User: The target is a calcium-binding protein from Bacillaceae, and the sequence may cover just one domain of it. The binder is an antibody Fv, VH plus VL.
Target: MLNITKDLTDEFDIGRNWISIIQESVTFPFKAEVGDWQEWGSPVQEGDQVKVHRIDDFYDNLYGLIVNTRLGRKKYHLPLVDLEPIDLSKEQAAVIDDYKVWFSNR
Starting VH and VL: VH: QVQLVQSGAEVKKPGASVKVSCKASGYTLIGYRIHWVRQAPGQGLEWMGWIIFKFDLKNYTQMFQGRVTMTRDTSISTAYMEVSRLRSDDTAVYYCARQDIFVSYPSPMDVWGKGTTVTVSS VL: QSALTQPPSASGSPGQSVTISCTGTSSDIGKYKYVSWYQQHPGKAPKLMIYEVSKRPSGVPDRFSGSKSGNTASLTVSGLQAEDEADYYCSSLVGRTQIVFGGGTKLTVL

Folding the sequences together gives this model.
């Protein structure tokens, strides 16, 4: 497997490559806690537990990767960087953490 | 010519609501974040928030205290901004502006609508 | 509530250079590459002149240039022309998701 940032100079291309890495490495669905997230009037609040069902084929240059989640019966699109996995293996959680480190330093 | 076409001027009474539209002319906004910025008479630019057009994912400035709602309709390439419980100090020109998200950060607000004048008077 | 500080006015004669400052903090100008400058003529929408501190979009003359040092960004307009008379606003990212504007500078061409 090529290094996820090797030979890639465009943030957009690198971000989309993370989609493939995470889809191949992380078991969906998984539970996560919403971290430092605040949208005025949002039904999703910091500390809520969501079920993460899949990652969208989409990279936003400010929020990064977007995941499809459920809070109860309601569906929400949330930035992956704002979620803390709570039922992934140590190895799978590390993949998410590696993504977050790359995104913070992009 | 790439344009954002905004709805026409509005005159409202205090306590009412106003909903301003912002439509891409002849193209889709799927790859864009839409910002809303207002400017009171004789004043500077004030950022209100944005919406990622593809998703119902949005971010507002806190100063509006839950009075602002940003939405969109992907089928007609139109973003909306609604201000409720209008006050006289909400009198301003309201602009929409787009930001390309399919390019490397930091991308700018490169195309602006011409503005929608909202006048709140009793 | 971090406003960026700009001088309220600036002036120059045709052909001269004028520099407009935009002072922020280590949490905005000092931290982010998202630093932009907008020109606004009376009754018109803002127009992007500079982005990413110093880049010019297509169609903006190279006499418009931008820079930053520490917590201060600068817009320099060289070869000043009558059409440059306008209001100028800087902007920056604050935190991950917030945008802040400067108070604006009225540029007068004498």
């Amino acid at each position: 497997m090529l290094n996820i940032t090797k030979d890639l100079t465009d943030e957009f291309d690198i971000g989309r490559n993370w989609i493939s890495i995470i889809q191949e490495s992380v078991t969906f669905p998984f539970k996560a806690e919403v971290g430092d997230w605040q949208e005025w009037g949002s039904p999703v609040q910091e500390g809520d537990q969501v079920k993460v069902h899949r990652i969208d084929d989409f990279y936003d240059n400010l929020y990064g990767l977007i995941v499809n989640t459920r809070l109860g019966r309601k569906k929400y699109h949330l930035p992956l960087v704002d979620l803390e996995p709570i039922d992934l293996s140590k190895e799978q959680a590390a993949v998410i953490d590696d993504y977050k480190v790359w995104f913070s330093n992009r | 010519q790439v344009q954002l076409v905004q709805s026409g001027a509005e005159v409202k009474k205090p306590g009412a609501s106003v909903k301003v539209s912002c439509k891409a002319s002849g193209y889709t906004l799927i790859g864009y974040r839409i910002h809303w910025v207002r400017q009171a008479p004789g004043q500077g630019l004030e950022w209100m928030g944005w919406i990622i057009f593809k998703f119902d994912l949005k971010n507002y400035t806190q100063m509006f205290q839950g009075r602002v709602t940003m939405t969109r309709d992907t089928s007609i390439s139109t973003a909306y901004m609604e201000v409720s419980r209008l006050r006289s100090d909400d009198t301003a020109v309201y602009y929409c502006a787009r930001q390309d998200i399919f390019v490397s950060y930091p991308s700018p607000m490169d195309v602006w609508g011409k503005g929608t004048t909202v006048t709140v008077s009793s | 509530q971090s406003a960026l500080t700009q001088p309220p006015s600036a002036s120059g004669s045709p052909g001269q250079s004028v520099t407009i400052s935009c002072t922020g903090t280590s949490s905005d100008i000092g931290k982010y590459k998202y630093v932009s400058w907008y020109q606004q003529h009376p009754g018109k929408a803002p127009k992007l002149m500079i982005y990413e501190v110093s880049k010019r979009p297509s169609g903006v003359p190279d006499r418009f240039s931008g820079s930053k040092s520490g917590n201060t960004a600068s817009l320099t307009v060289s070869g000043l022309q009558a059409e440059d008379e306008a209001d100028y606003y800087c902007s920056s990212l604050v935190g991950r998701t917030q945008i802040v504007f400067g108070g604006g500078t009225k540029l007068t061409v004498l």
How does the starting design sit?

Advisor: Mostly on its heavy chain. In the modelled pose, VH CDR-H3 reaches target F12 and F58 with F102, while S104 hydrogen-bonds to target D10 and to the backbone of E11. CDR-H2 covers a greasier stretch: F55 lies against target D56, F58, I66 and H77, and L57 against W37, Y63 and P79. VH R33 forms a salt bridge with target D60. VL adds a smaller patch, where R96 pairs with target D82 and T97 touches Y63. Residues are numbered sequentially along each chain. Structures and binding outcomes alike are computational estimates; nothing here has been measured.

User: The first step pairs VH L57F in CDR-H2 with VL R96S in CDR-L3. How does this variant stack up against the baseline on predicted binding?

Advisor: Far behind it, so the baseline stays. L57 packs against target W37, Y63 and P79, and R96 holds the salt bridge to D82 while also covering Y63. With both edits, the model finds no placement it trusts for either new side chain. Serine has no charge to offer D82, which probably hurts, but the step can't separate that from the effect of the bulkier F57.

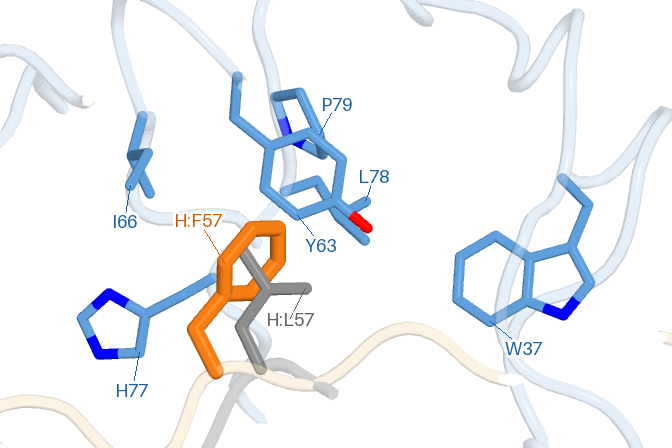
Close-up of VH L57F near target W37, Y63, I66, H77, L78 and P79; old side chain gray, new one orange, target residues blue. Throughout, dashed lines are the polar contacts of just the one model drawn; the discussion ignores those that don't recur across predictions.

User: Next, VH I52R in CDR-H2 with VL T97G in CDR-L3. Judge the variant: does predicted binding to the target drop?

Advisor: Yes, it drops a long way, and the baseline is kept. I52 and T97 both rest on target Y63. After the edits, neither position has a reliable modelled contact. A likely reason is that R52 puts a long, charged chain where a greasy one met an aromatic ring, though G97 also removes a side chain and may share the blame.

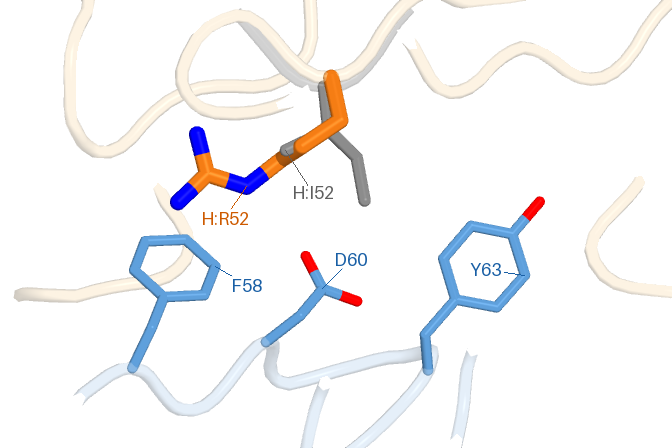
Close-up of VH I52R, laid onto the earlier design's pose, with target F58, D60 and Y63.

User: Now two edits in CDR-H3: VH I101Y and S104Y. Tag the variant with one of: better, worse, tie.

Advisor: Worse, by a large predicted margin; the baseline holds. I101 packs on target F58 and N61, and the small S104 hydrogen-bonds to D10 and to the backbone of E11. Neither tyrosine gets a dependable position in the model. Two much larger side chains may simply be too big for this part of the interface, but the step doesn't say which one matters more.

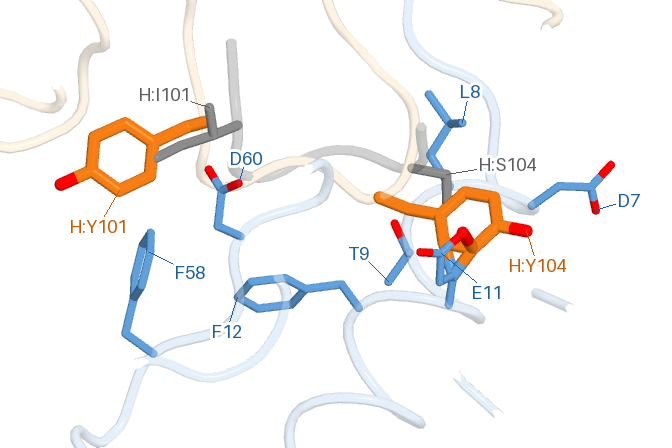
Close-up of VH S104Y and I101Y with target D7, L8, T9, E11, F12, F58 and D60.

User: VH R33N in CDR-H1 together with K54M in CDR-H2. Give a verdict: tighter, looser, or same predicted binding?

Advisor: Looser, and by a lot, so the baseline is unchanged. R33 makes a salt bridge with target D60 and packs on L62; K54 lies on F58. Their replacements have no trustworthy pose. Both edits remove a positive charge facing an acidic stretch of the target, which plausibly costs binding, though their shares can't be told apart.

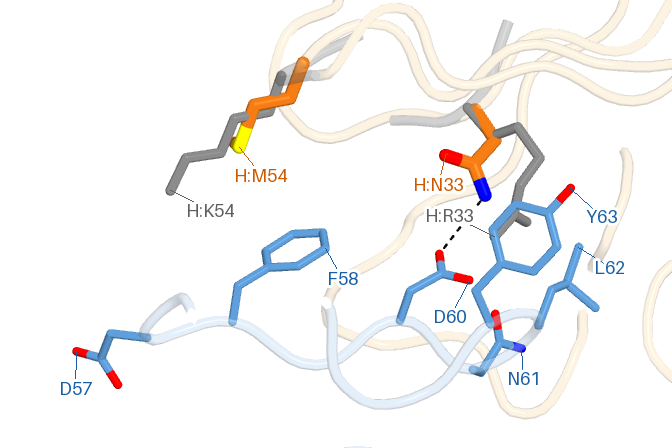
Close-up of VH R33N and K54M with target D57, F58, D60, N61, L62 and Y63.

User: VL R96K is a single edit in CDR-L3. If the baseline acquires it, which direction would predicted binding move?

Advisor: Downward, most likely, and clearly so; R96 stays. It pairs with target D82 and packs on Y63, whereas K96 has no confidently modelled contact. Lysine keeps the positive charge, so charge alone doesn't seem to be enough here. Arginine's larger, flatter end group probably matters too.

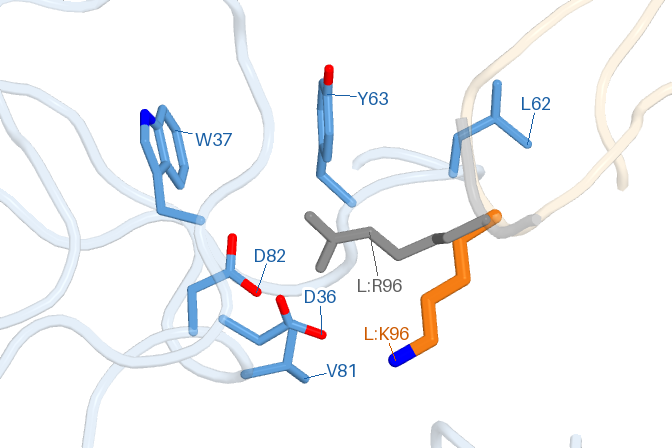
Close-up of VL R96K with target D36, W37, L62, Y63, V81 and D82.

User: VH F102L, alone, in CDR-H3. Is the variant predicted to be a stronger binder?

Advisor: No, it is expected to bind about as well, and the baseline keeps F102. Both side chains pack on target F12 and F58. Leucine is smaller and lacks the ring but is still greasy, which seems to be enough to cover these two phenylalanines.

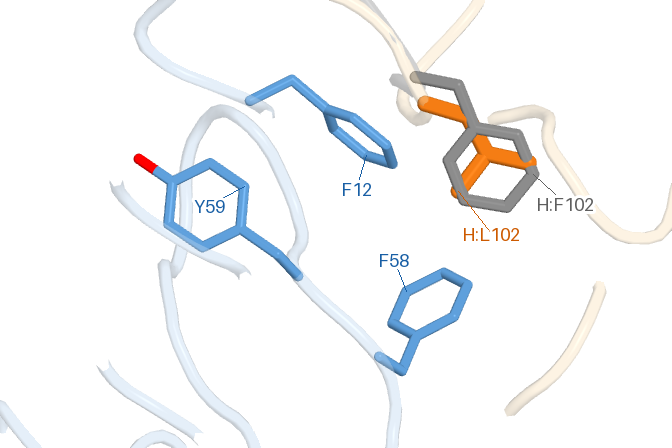
Close-up of VH F102L with target F12, F58 and Y59.

User: VH I101T and Y105H, both in CDR-H3. How does the variant stack up against the baseline on predicted binding?

Advisor: Roughly level, so neither edit is carried forward. I101 packs on target F58 and N61, but T101 makes only glancing contacts around F58 and D60. Y105 gives a backbone hydrogen bond to E11 and packs on N61 and L62, while H105 merely grazes N61. Nearby S107 also loses its hydrogen bond to N61. The contacts thin out without a matching predicted loss, and they don't explain why.

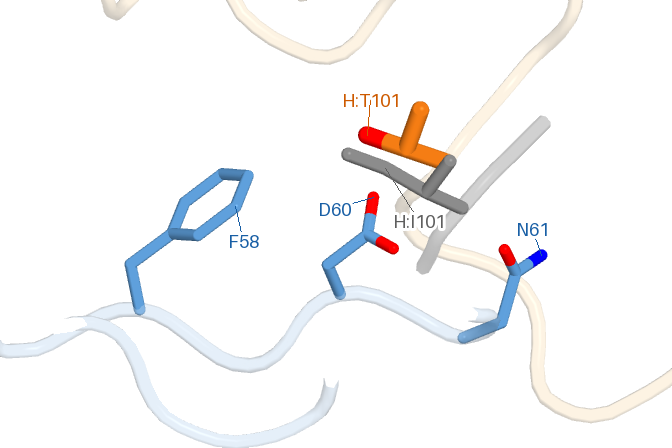
Close-up of VH I101T with target F58, D60 and N61.

User: VH I52P in CDR-H2 and VL L93M in CDR-L3. Does predicted binding to the target drop?

Advisor: Yes, it drops sharply, and the baseline stands. I52 packs on target Y63, while L93 has only slight contact with L62. Neither new residue is placed with confidence. Proline is smaller and stiffens the backbone, so it may disturb the loop as well as give up cover over Y63. L93M isn't tested alone.

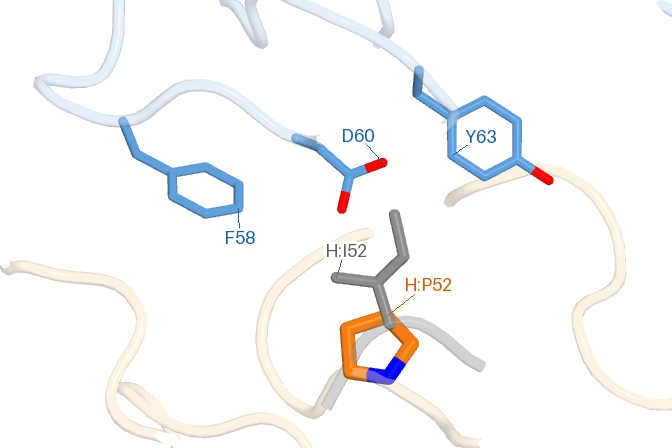
Close-up of VH I52P with target F58, D60 and Y63.

User: VH I101T in CDR-H3 again, this time with VL T97Y in CDR-L3. Better, worse, or tie?

Advisor: Better, by a large predicted margin, and both edits enter the baseline. T101 packs on target D60 and shares a backbone-to-backbone hydrogen bond with N61. Y97 reaches much further than T97 did: it packs on W37, Y63 and D82 and hydrogen-bonds to D82. R96 gives up its packing on Y63. Tyrosine's aromatic ring and polar hydroxyl suit this mix of aromatic and acidic residues, so Y97 may do much of the work, but the pair is not separated.

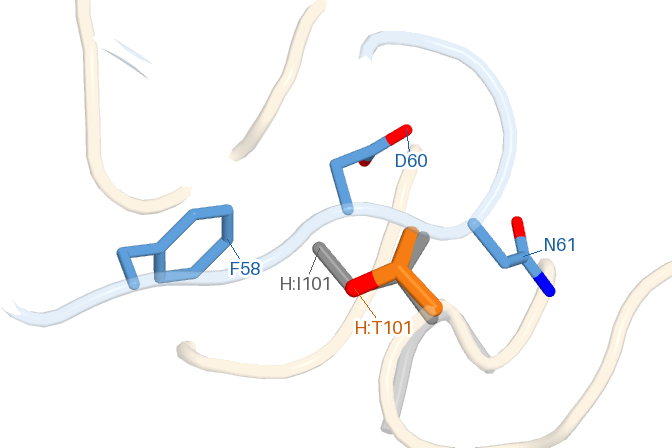
Close-up of VH I101T with target F58, D60 and N61.

User: On this new baseline, VH F102P and Y105F in CDR-H3. Tighter, looser, or same predicted binding?

Advisor: Looser, by a wide margin; both edits are dropped. F102 packs on target F12 and F58, but P102 only brushes F58 and Y59. Y105 has its backbone hydrogen bond to E11 and packs on N61, L62 and R106; F105 has no lasting contact. T101 also loses D60 and N61. VL Y34 and L93 pick up L62, which doesn't make up for it. Proline is probably too small to cover the two phenylalanines, though Y105F may contribute.

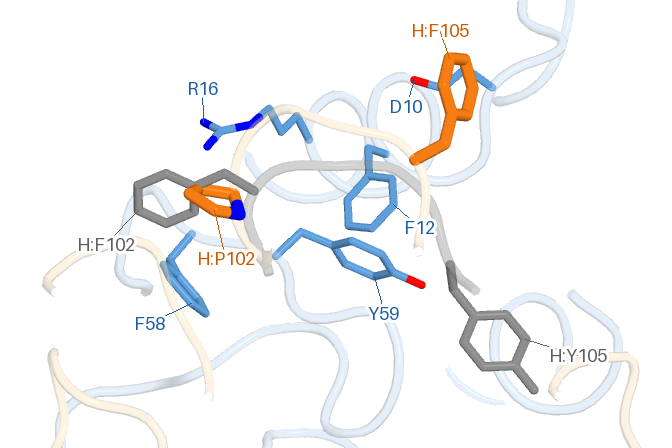
Close-up of VH Y105F and F102P, with the old binder laid onto the new pose, near target D10, F12, R16, F58 and Y59.

User: VH S104L, a single CDR-H3 edit. Which direction would predicted binding move?

Advisor: Downward, most likely, and far; S104 is kept. S104 hydrogen-bonds to target D10 and packs on E11. L104 gains packing on E11, I14, Y59 and W102 but loses the bond to D10, and neighbouring Y105 lets go of E11 and L62. Leucine can't hydrogen-bond through its side chain, so extra greasy contact seems a poor trade beside these acidic residues.

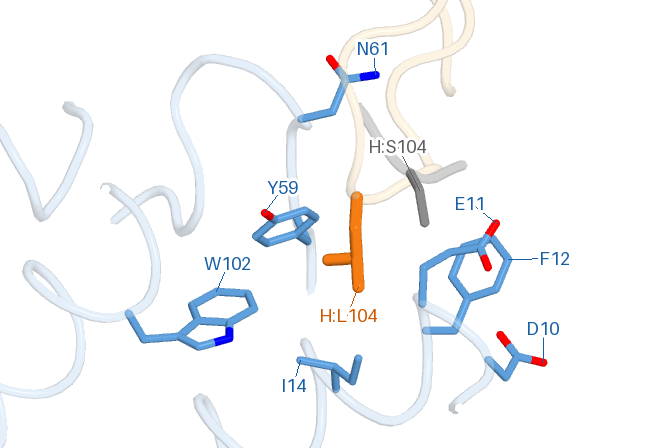
Close-up of VH S104L with target D10, E11, F12, I14, Y59, N61 and W102.

User: VH W50Y and K54E, both in CDR-H2. Is the variant predicted to be a stronger binder?

Advisor: No, it is expected to bind about as well, so the baseline keeps W50 and K54. W50 packs on target L62 and Y63 and hydrogen-bonds to Y63. Y50 keeps both contacts with Y63 but not L62, which VL L93 and Y97 now cover. E54 still packs on F58, as K54 does. Tyrosine is also aromatic and polar, which may be why it can stand in for tryptophan.

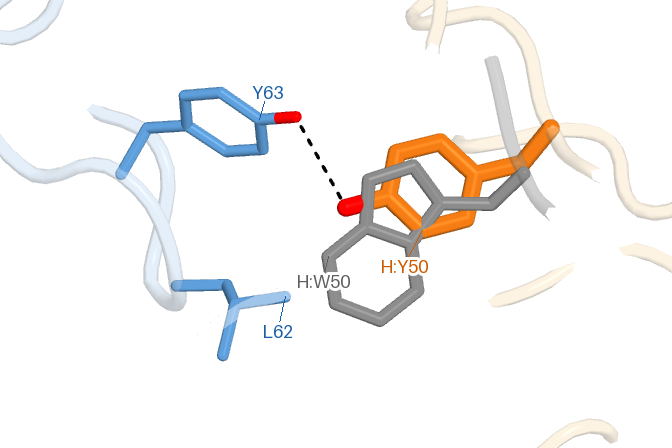
Close-up of VH W50Y with target L62 and Y63.

User: VH S104V, a single edit at a CDR-H3 position seen before. How does it stack up against the baseline on predicted binding?

Advisor: Far behind it, and S104 stays. V104 still packs on target E11 and gains a backbone hydrogen bond to it, but the side-chain bond to D10 is gone. Y105 again loses its contacts with E11, N61 and L62. Valine is close to serine in size, so the missing polar group looks like the more likely problem.

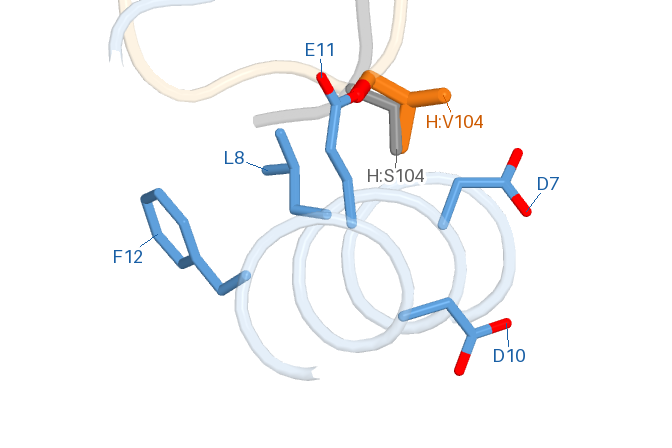
Close-up of VH S104V with target D7, L8, D10, E11 and F12.

User: VH F102Q, alone, in CDR-H3. Does predicted binding to the target drop?

Advisor: No, it climbs, by a plain margin, and Q102 joins the baseline. F102 packs on target F12 and F58. Q102 still does, and its side chain adds a hydrogen bond to the backbone of Y59. That added polar contact is the likely gain, and it outweighs small losses where I52 met F58 and VL Y97 packed on D82.

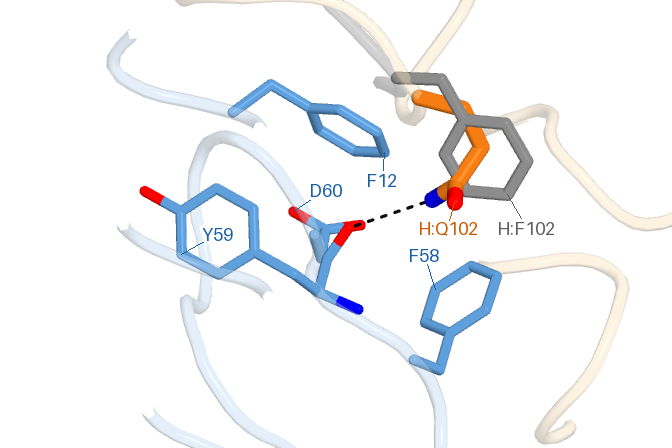
Close-up of VH F102Q with target F12, F58, Y59 and D60.

User: VH D56G and L57M, neighbours in CDR-H2. Better, worse, or tie?

Advisor: Better, by a plain predicted margin, and both edits are carried forward. Position 56 has no steady target contact before or after. L57 packs on target W37 and Y63; M57 leaves W37 but covers Y63, I66, H77, L78 and P79. Methionine's longer, flexible, greasy chain probably suits this surface, though D56G could also help indirectly.

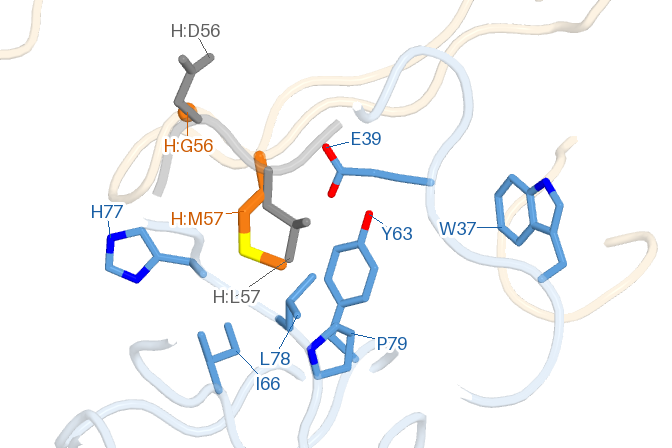
Close-up of VH L57M and D56G with target W37, E39, Y63, I66, H77, L78 and P79.

User: VH T101S and V103E in CDR-H3. Tighter, looser, or same predicted binding?

Advisor: Looser, by a plain margin, so the baseline keeps T101 and V103. S101 retains T101's contacts with target D60 and N61, and E103 retains V103's backbone hydrogen bond to N61. R33 even gains a hydrogen bond to N61, while S104 loses one to the backbone of F12. These contacts barely account for the drop; a new negative charge near an acidic target surface may contribute.

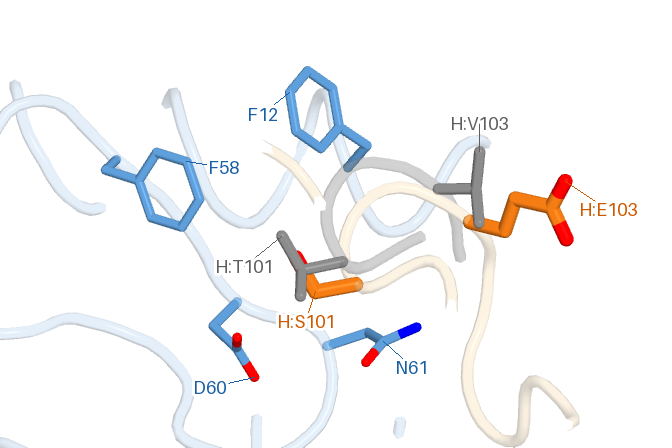
Close-up of VH T101S and V103E with target F12, F58, D60 and N61.

User: Which design is the overall best?

Advisor: The current baseline, the start plus VH D56G, L57M, I101T and F102Q and VL T97Y. It is predicted to bind far better than the start.
Final VH and VL: VH: QVQLVQSGAEVKKPGASVKVSCKASGYTLIGYRIHWVRQAPGQGLEWMGWIIFKFGMKNYTQMFQGRVTMTRDTSISTAYMEVSRLRSDDTAVYYCARQDTQVSYPSPMDVWGKGTTVTVSS VL: QSALTQPPSASGSPGQSVTISCTGTSSDIGKYKYVSWYQQHPGKAPKLMIYEVSKRPSGVPDRFSGSKSGNTASLTVSGLQAEDEADYYCSSLVGRYQIVFGGGTKLTVL

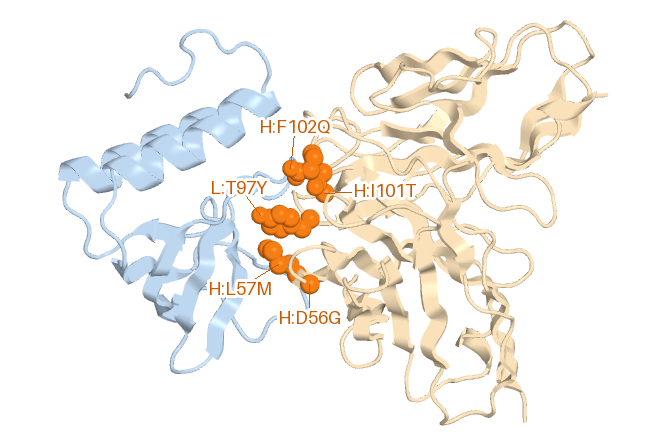
The whole final complex, target pale blue and binder pale orange, with side chains that differ from the start as orange spheres.

User: So what does this target want from a binder?

Advisor: The predictions favor a heavy chain that mixes greasy and polar contacts, with a light chain gripping D82.

In CDR-H3, keep a small, polar serine at VH 104, facing target D10 and E11: leucine and valine each fail alone, and tyrosine fails alongside I101Y. At VH 102, glutamine does best over F12 and F58, leucine matches phenylalanine, and proline looks poor, though only tested with Y105F. Threonine at VH 101 suits D60 and N61 in the best design, but its own share is unknown.

In CDR-H2, a flexible, greasy methionine at VH 57 suits Y63 through P79, with D56G as an untested partner. Keep isoleucine at VH 52, since arginine and proline both come with large predicted losses, each in a pair. An aromatic at VH 50 suits Y63.

On VL, keep arginine at 96 for D82, as even lysine is predicted to be worse, and favor tyrosine at 97 for W37, Y63 and D82. Be wary of removing positive charge at VH 33, opposite D60, or of adding negative charge at VH 103; both warnings rest on paired edits.